Nanobody changes at a helix-and-strand surface of MqsR

The site on the bacterial motility quorum-sensing regulator MqsR posed a problem of mixed chemistry. Small polar side chains, an aspartate and exposed backbone groups needed hydrogen-bond partners, while a neighboring tryptophan and methionine offered nonpolar surface to cover. All structures and outcomes here were computed, so even plausible effects on binding remain unmeasured predictions.

Target sequence: MEKRRAHYDLRAIQAQMSTVAGLRMTVTARHDALRAGVSLQAAVSIIQTLDQTCFYKSMTTHRSHDVWQDVYHGSWRGRMLYIKFQQDATGYFTISFKDI

Starting nanobody: EVQLVESGGGLVQPGGSLRLSCAASGRTDDIQAMGWFRQAPGKGRELVASIHWLTGNTYYPDSVEGRFTISRDNAKRMVYLQMNSLRAEDTAVYYCAAKAVYEDSGPKRYWGQGTQVTVSS

The two are predicted to dock like this:
């Protein structure tokens, strides 16, 4: 499923992700960020800069219709980044962070 | 590192139209978004429109949606605000703003000097 408004409060995500530890990146997201030339500190700065113009879509996975994932288009040195967030019982985490 | 220069403000009658322009210079590769804020006397600055620099996706608060249109010309490094159906409550100083992202800091916001828009009969 997809929808055109964010499922999660971006401010709450940004409050948690104000430090590298707060990013809670998956292994894949971390490797993709570094492959894109984005240090973990830069990833914090990119996420802190996101706003409503960056929002792309919210979606569920094929395997879980109850778990929403919010997708944003970030910017880094003139390149566009695909950034995806999800929540679990312990907080928010970053499940995608890659070049488009 | 980004400089912003607004133009196009002035006096206009209620129901009229006005187009604001903003020229950006400096390190524009770091810009994520540009926008327009306004500040009426005795009030804080409020967002009236923003545009994602790379995608062109726009955002408008409810108070101005439908009357104002933001657009950009990346080749000219310009951002525009078309204001239609102007009302007395739109009277304010309008500021161009840019938001940039850098590796070792949080978001950095740059402001122009402001341009006065006055809506009066």
């Amino acid at each position: 499923m997809e929808k055109r408004r964010a499922h999660y409060d971006l401010r709450a995500i940004q409050a948690q992700m104000s430090t590298v530890a707060g990013l809670r990146m998956t292994v894949t997201a971390r490797h993709d960020a570094l492959r894109a030339g984005v240090s973990l500190q830069a990833a914090v700065s990119i996420i802190q800069t996101l706003d409503q113009t960056c929002f792309y879509k919210s979606m569920t996975t094929h395997r879980s219709h109850d778990v929403w994932q919010d997708v944003y288009h970030g910017s880094w040195r003139g390149r566009m980044l695909y950034i995806k967030f999800q929540q679990d019982a312990t907080g928010y985490f970053t499940i995608s962070f890659k070049d488009i | 590192e980004v400089q912003l220069v607004e133009s196009g403000g002035g006096l206009v009658q209620p129901g009229g139209s006005l187009r604001l322009s903003c020229a950006a210079s400096g390190r524009t590769d770091d810009i994520q978004a540009m926008g327009w804020f306004r500040q009426a006397p005795g009030k804080g600055r409020e967002l009236v429109a923003s545009i994602h620099w790379l995608t062109g996706n726009t955002y408008y608060p409810d108070s101005v949606e439908g009357r104002f249109t933001i657009s950009r010309d990346n080749a000219k490094r310009m951002v525009y605000l078309q204001m239609n159906s102007l009302r007395a409550e739109d009277t304010a100083v309008y500021y161009c703003a840019a938001k940039a992202v850098y590796e070792d800091s949080g978001p950095k916001r740059y402001w122009g000097q402001g341009t006065q828009v006055t809506v009066s009969s």

Numbering runs sequentially along each chain, without an antibody scheme. At the start, the binder's CDR3 lay along the target helix bearing S45 and T49, CDR2 reached from target T53 to H73 and M80, and CDR1 met target S75 and G78. This design served as the first lead.

Carrying N57G in CDR2 and K99L in CDR3, the nanobody was predicted to bind far more weakly than the current lead. N57 had hydrogen-bonded to the backbone of target T53 and F55. K99 had packed against target T49, hydrogen-bonded to its backbone and formed a salt bridge with target D51. Neither glycine nor leucine can make those side-chain bonds, and no reliable binding geometry emerged. Either loss could have been responsible, and both changes were dropped.

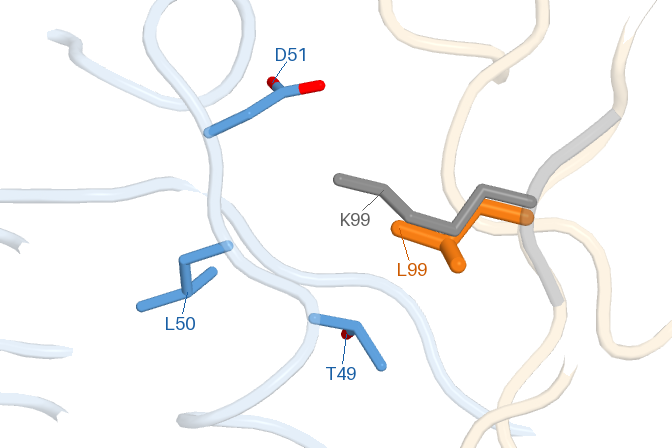
K99L beside target T49, L50 and D51, with the old side chain gray, the new one orange and the target blue. In every panel, a dashed line is a polar contact in that particular model; some don't hold up in repeat predictions, and the text doesn't count them.

The bottom line on D29L in CDR1 was that predicted binding was unaffected. Leucine kept the backbone-to-backbone hydrogen bond with target G78, which requires no particular side chain, and added packing on target R77 and G78. Binder Q32 also gained a bond to the backbone of target T49. These additions brought no clear benefit, so the lead stayed as it was.

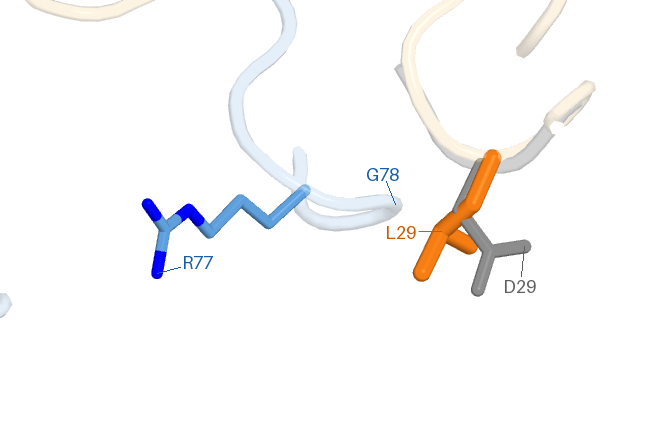
D29L beside target R77 and G78.

The CDR3 pair K99Y and S105D was expected to weaken the complex severely. Tyrosine removed the charge facing target D51, while aspartate put a negative charge where S105 had made a backbone-mediated hydrogen bond to target S45. The variant could not be placed on the target with confidence and was discarded, with the blame unassigned.

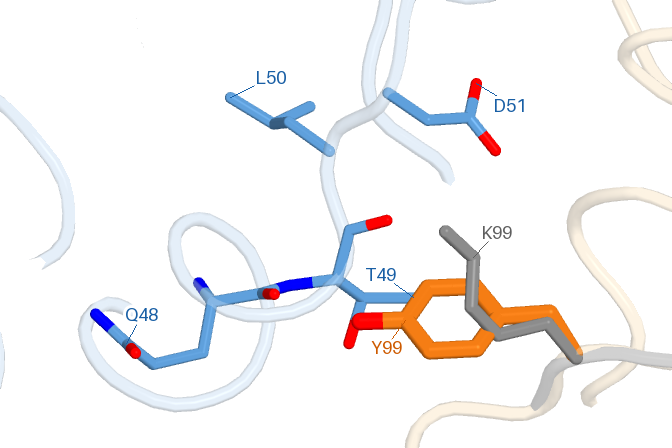
K99Y, laid onto the lead's pose, beside target Q48, T49, L50 and D51.

For the binder carrying D29L and the CDR3 change R109Y, modelled association was favored over the current lead. L29 again bonded to and packed on target G78, and binder Q32 again reached the backbone of target T49. Since D29L alone had been neutral, the gain probably came from R109Y or from the combination. Position 109 made no lasting target contact as either residue, so the contacts did not explain it. Both changes were carried forward.

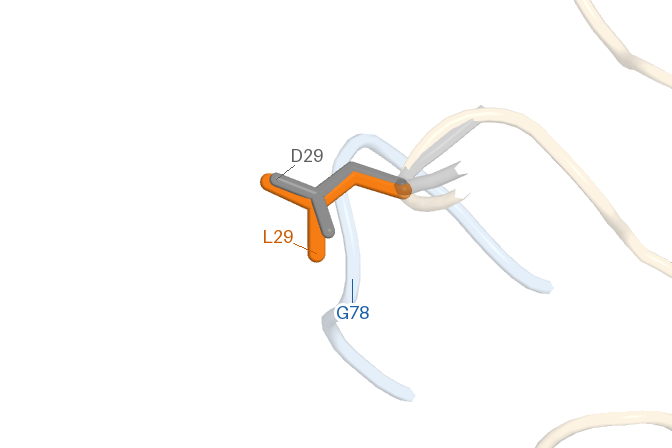
D29L beside target G78.

For the variant with Y102R and D104G, both in CDR3, the predicted strength of binding grew. Position 102 kept its backbone hydrogen bond to target S45. D104 had only grazed that serine, whereas G104 bonded to it through the backbone, and binder E103 lost its equivalent bond. The swap offered no obvious reason for the gain, though the loop had become less negative. This variant became the current lead.

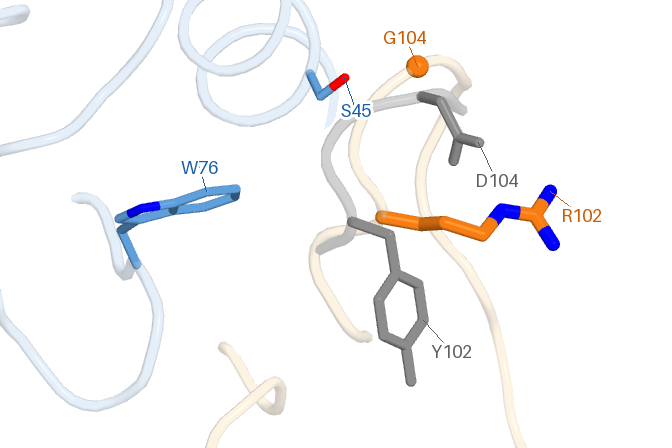
Y102R and D104G near target S45 and W76.

In terms of predicted binding, the reversion G104D was neither a gain nor a loss. The backbone bond to target S45 passed back to binder E103, which lost its packing on target A42. The loop apparently could satisfy S45 either way, pointing to Y102R as the likelier source of the preceding gain. G104 was retained.

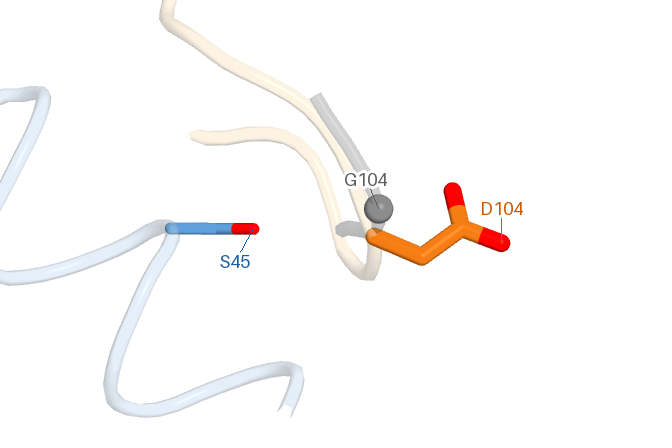
G104D beside target S45.

Carrying P107A in CDR3, the nanobody was probably a weaker binder than the current lead. Both residues packed on target T49, so no lost contact explained the result. Proline's ring restricts the backbone and may have held the loop in a shape suited to the helix. P107 stayed.

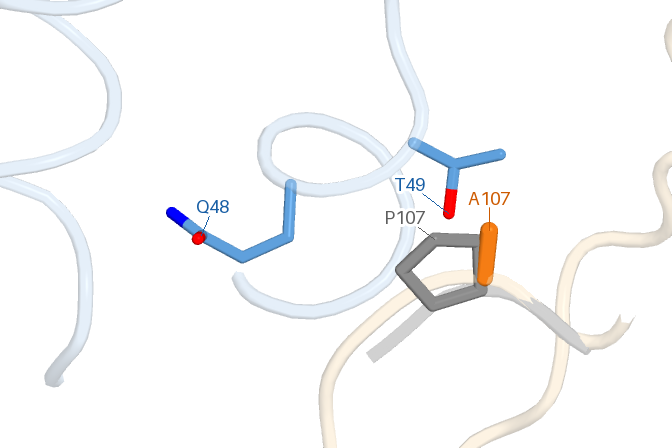
P107A beside target Q48 and T49.

The verdict on L29Y in CDR1 with E103L in CDR3 was much poorer predicted binding. L29 had made the backbone bond to target G78, and E103 had hydrogen-bonded to target S39 while packing on A42 and W76. No trustworthy pose was found for the variant. Losing the carboxylate, which lay near target R77, was a plausible cause, but so was the bulk of tyrosine. Neither change was kept.

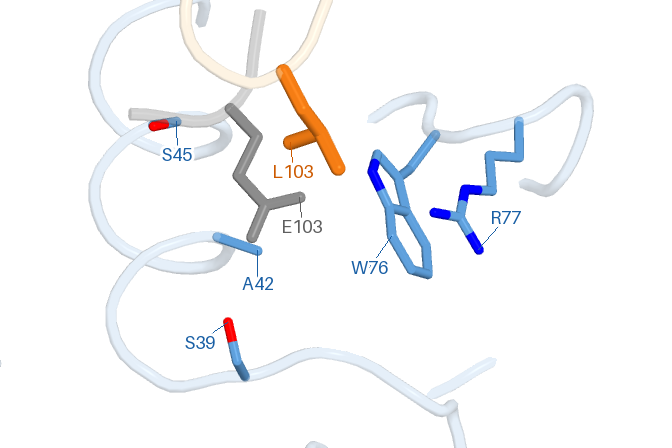
E103L among target S39, A42, S45, W76 and R77.

H52N in CDR2 was expected to leave the strength of the complex unchanged. Histidine had packed on target T53 and C54 and hydrogen-bonded to the backbone of target H73. The smaller asparagine both packed on and bonded to T53. Binder L54 gained packing on target S75 and G78, while binder Q32 lost its bond to the T49 backbone. The exchanges seemed to balance, and H52 remained.

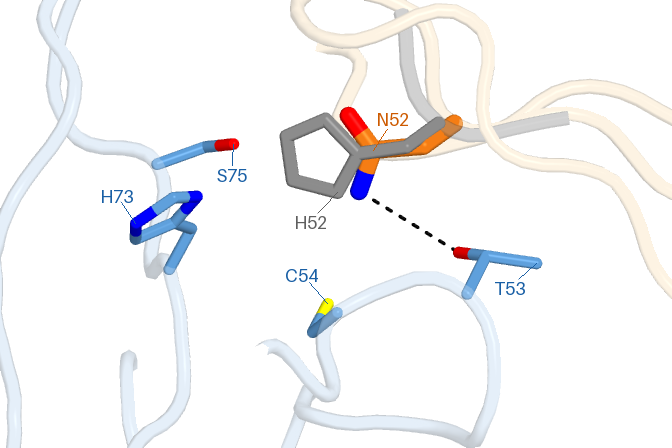
H52N among target T53, C54, H73 and S75.

For the binder carrying A33S in CDR1, predicted association was favored over the current lead. Alanine had made only glancing contact with target D51 and T53. Serine added a hydroxyl that hydrogen-bonded to D51, probably helping because it gave the carboxylate another partner with little added bulk. This single change joined the lead.

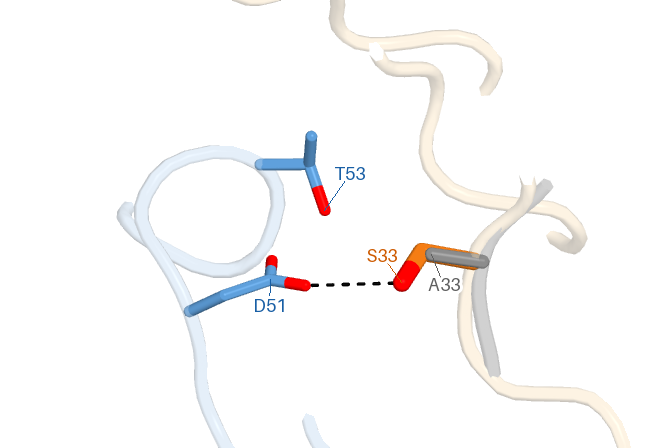
A33S beside target D51 and T53.

With H52N tried again, now alongside S33, the computed strength of binding persisted. Asparagine once more traded the contacts with target C54 and H73 for a hydrogen bond to T53, and binder T55 lost its packing on H73. Either polar residue seemed adequate here, and the lead kept histidine.

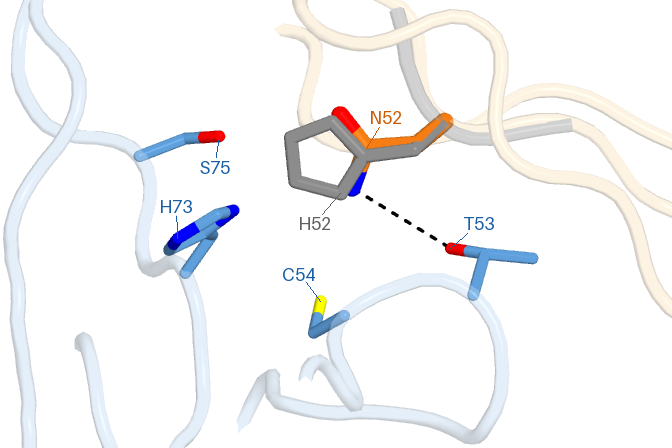
H52N in the S33 background, among target T53, C54, H73 and S75.

In binding terms, the CDR1 pair L29I and I31T was predicted to be level with the current lead. Isoleucine kept the backbone bond to target G78 and the packing on R77, though it no longer packed on G78. Position 31 only brushed target S75 before and after, which may explain why a polar residue was tolerated. The pair was not adopted.

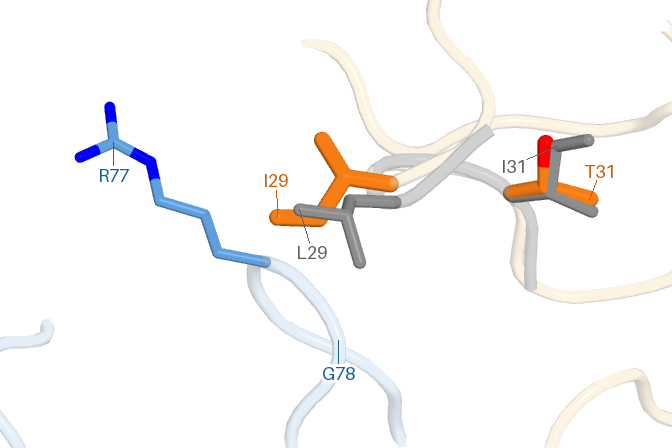
L29I and I31T near target R77 and G78.

Carrying L54F in CDR2, the nanobody was probably no different a binder from the current lead. Phenylalanine preserved leucine's packing on target M80 and also reached G78, while binder P107 lost contact with target Q48. Either hydrophobic side chain appeared to cover the methionine well enough, and L54 stayed.

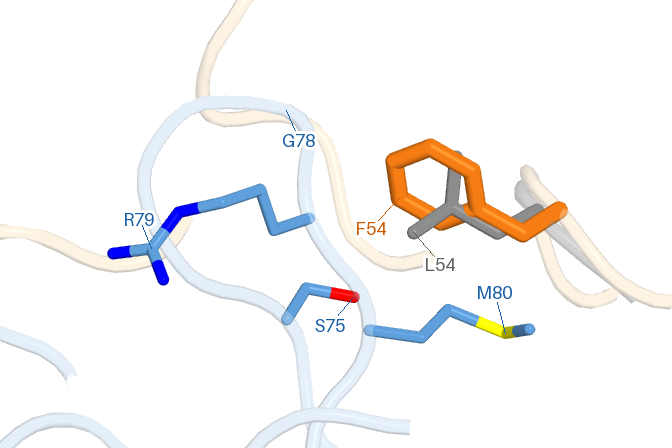
L54F among target S75, G78, R79 and M80.

The bottom line on S50G in CDR2 with P107L in CDR3 was sharply poorer predicted binding. Position 50 remained marginal to target T53, and leucine kept proline's packing on target T49 but not on Q48. Binder G104 lost its bond to target S45. Binder Q32 gave up its bonds to target D51 and the T49 backbone, turning to the T49 side chain, G74 and the S75 backbone. As with P107A, losing the ring may have loosened CDR3, although G50 could also have unsettled the binder. The variant was rejected.

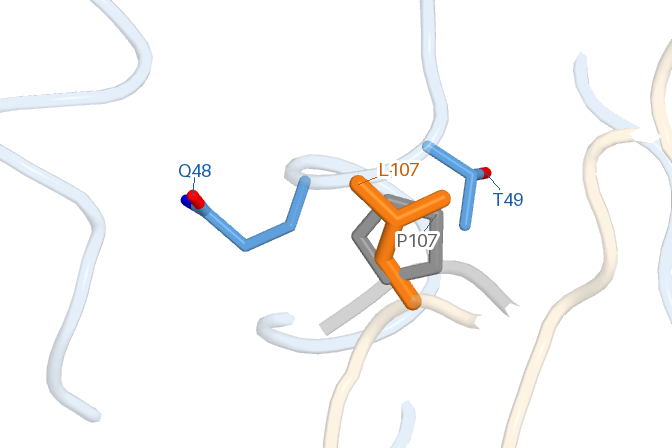
P107L beside target Q48 and T49.

I31F in CDR1 with K99I in CDR3 was expected to weaken the complex. Position 31 still only skimmed target S75. Isoleucine packed on target T49 but lost lysine's backbone-directed hydrogen bond and its salt bridge with target D51. Binder Q32 shifted as in the previous variant, also leaving D51, and binder T55 lost target H73. Every replacement of K99 had fared badly, suggesting a need for its amine, but each had come with a second change. The lead was unchanged.

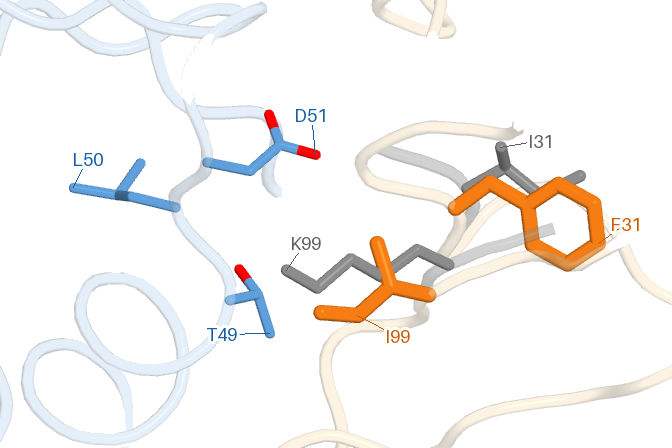
K99I, with I31F, near target T49, L50 and D51.

For the binder carrying I51Q in CDR2, modelled association was on par with the current lead. Both residues lay at the edge of contact with target T53, so the new amide apparently had little to engage. I51 was retained.

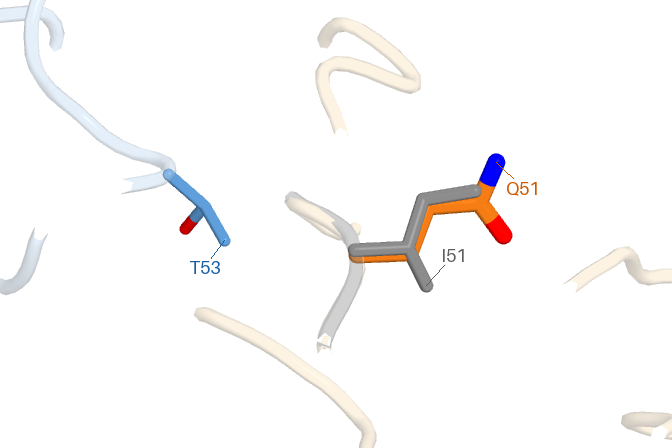
I51Q near target T53.

For the variant with I31Y in CDR1 and R102G in CDR3, predicted binding strength shrank. Tyrosine stayed peripheral to target S75, and glycine lost the backbone bond from position 102 to target S45. Binder E103 came away from target A42 and W76, and binder T55 from H73. A more flexible CDR3 could explain this, though an aromatic residue at 31 had also featured in an earlier setback. Neither change was kept.

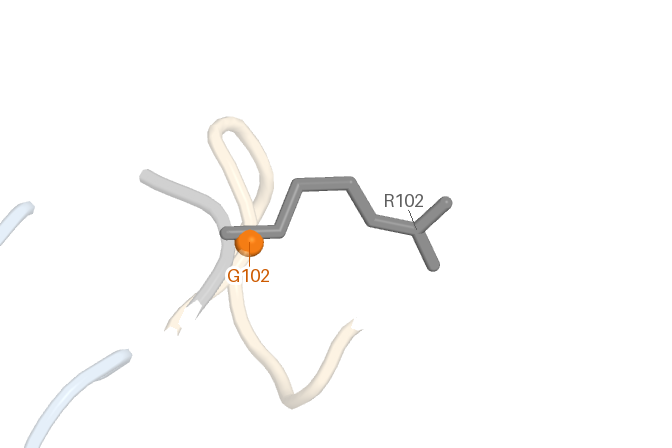
R102G, with no target residue close enough to be drawn.

The best design overall combined D29L, A33S, Y102R, D104G and R109Y. It was predicted to bind far better than the start, with a confidently modelled interface.

Final nanobody: EVQLVESGGGLVQPGGSLRLSCAASGRTLDIQSMGWFRQAPGKGRELVASIHWLTGNTYYPDSVEGRFTISRDNAKRMVYLQMNSLRAEDTAVYYCAAKAVREGSGPKYYWGQGTQVTVSS

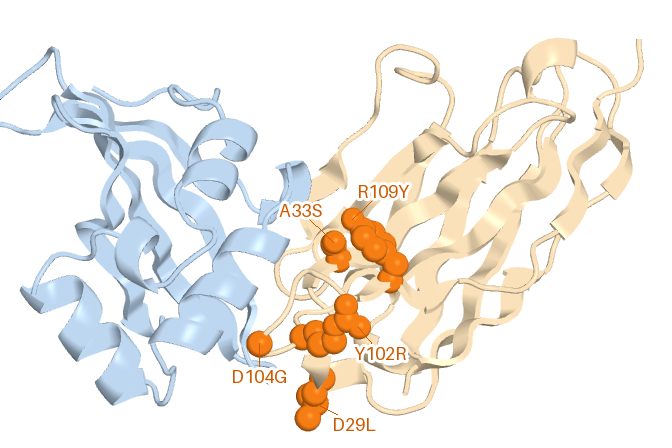
The final complex, with the target pale blue, the binder pale orange and the side chains that differ from the start as orange spheres.

The predictions favored surrounding target D51 with polar partners: lysine at binder position 99, glutamine at 32 and, best supported as a single change, serine at 33. Along the helix, they favored proline at 107, V101 packed against target I46, T49 and W76, and CDR3 backbone bonds to target S45. Arginine at 102 and tyrosine at 109 appeared helpful for reasons the contacts left open. Glutamate suited 103, where it finally formed a salt bridge with target R77. In CDR2, the favored designs kept N57 bonded to the target backbone, histidine or asparagine at 52, and a hydrophobic residue at 54 over target M80. Position 29 mainly supplied a backbone bond to target G78.

The predictions argued against replacing P107. More tentatively, since these changes came in pairs, they disfavored uncharged hydrophobic or aromatic residues at 99 and 103, glycine at 50, 57 or 102, aspartate at 105, and aromatic residues at 29 or 31.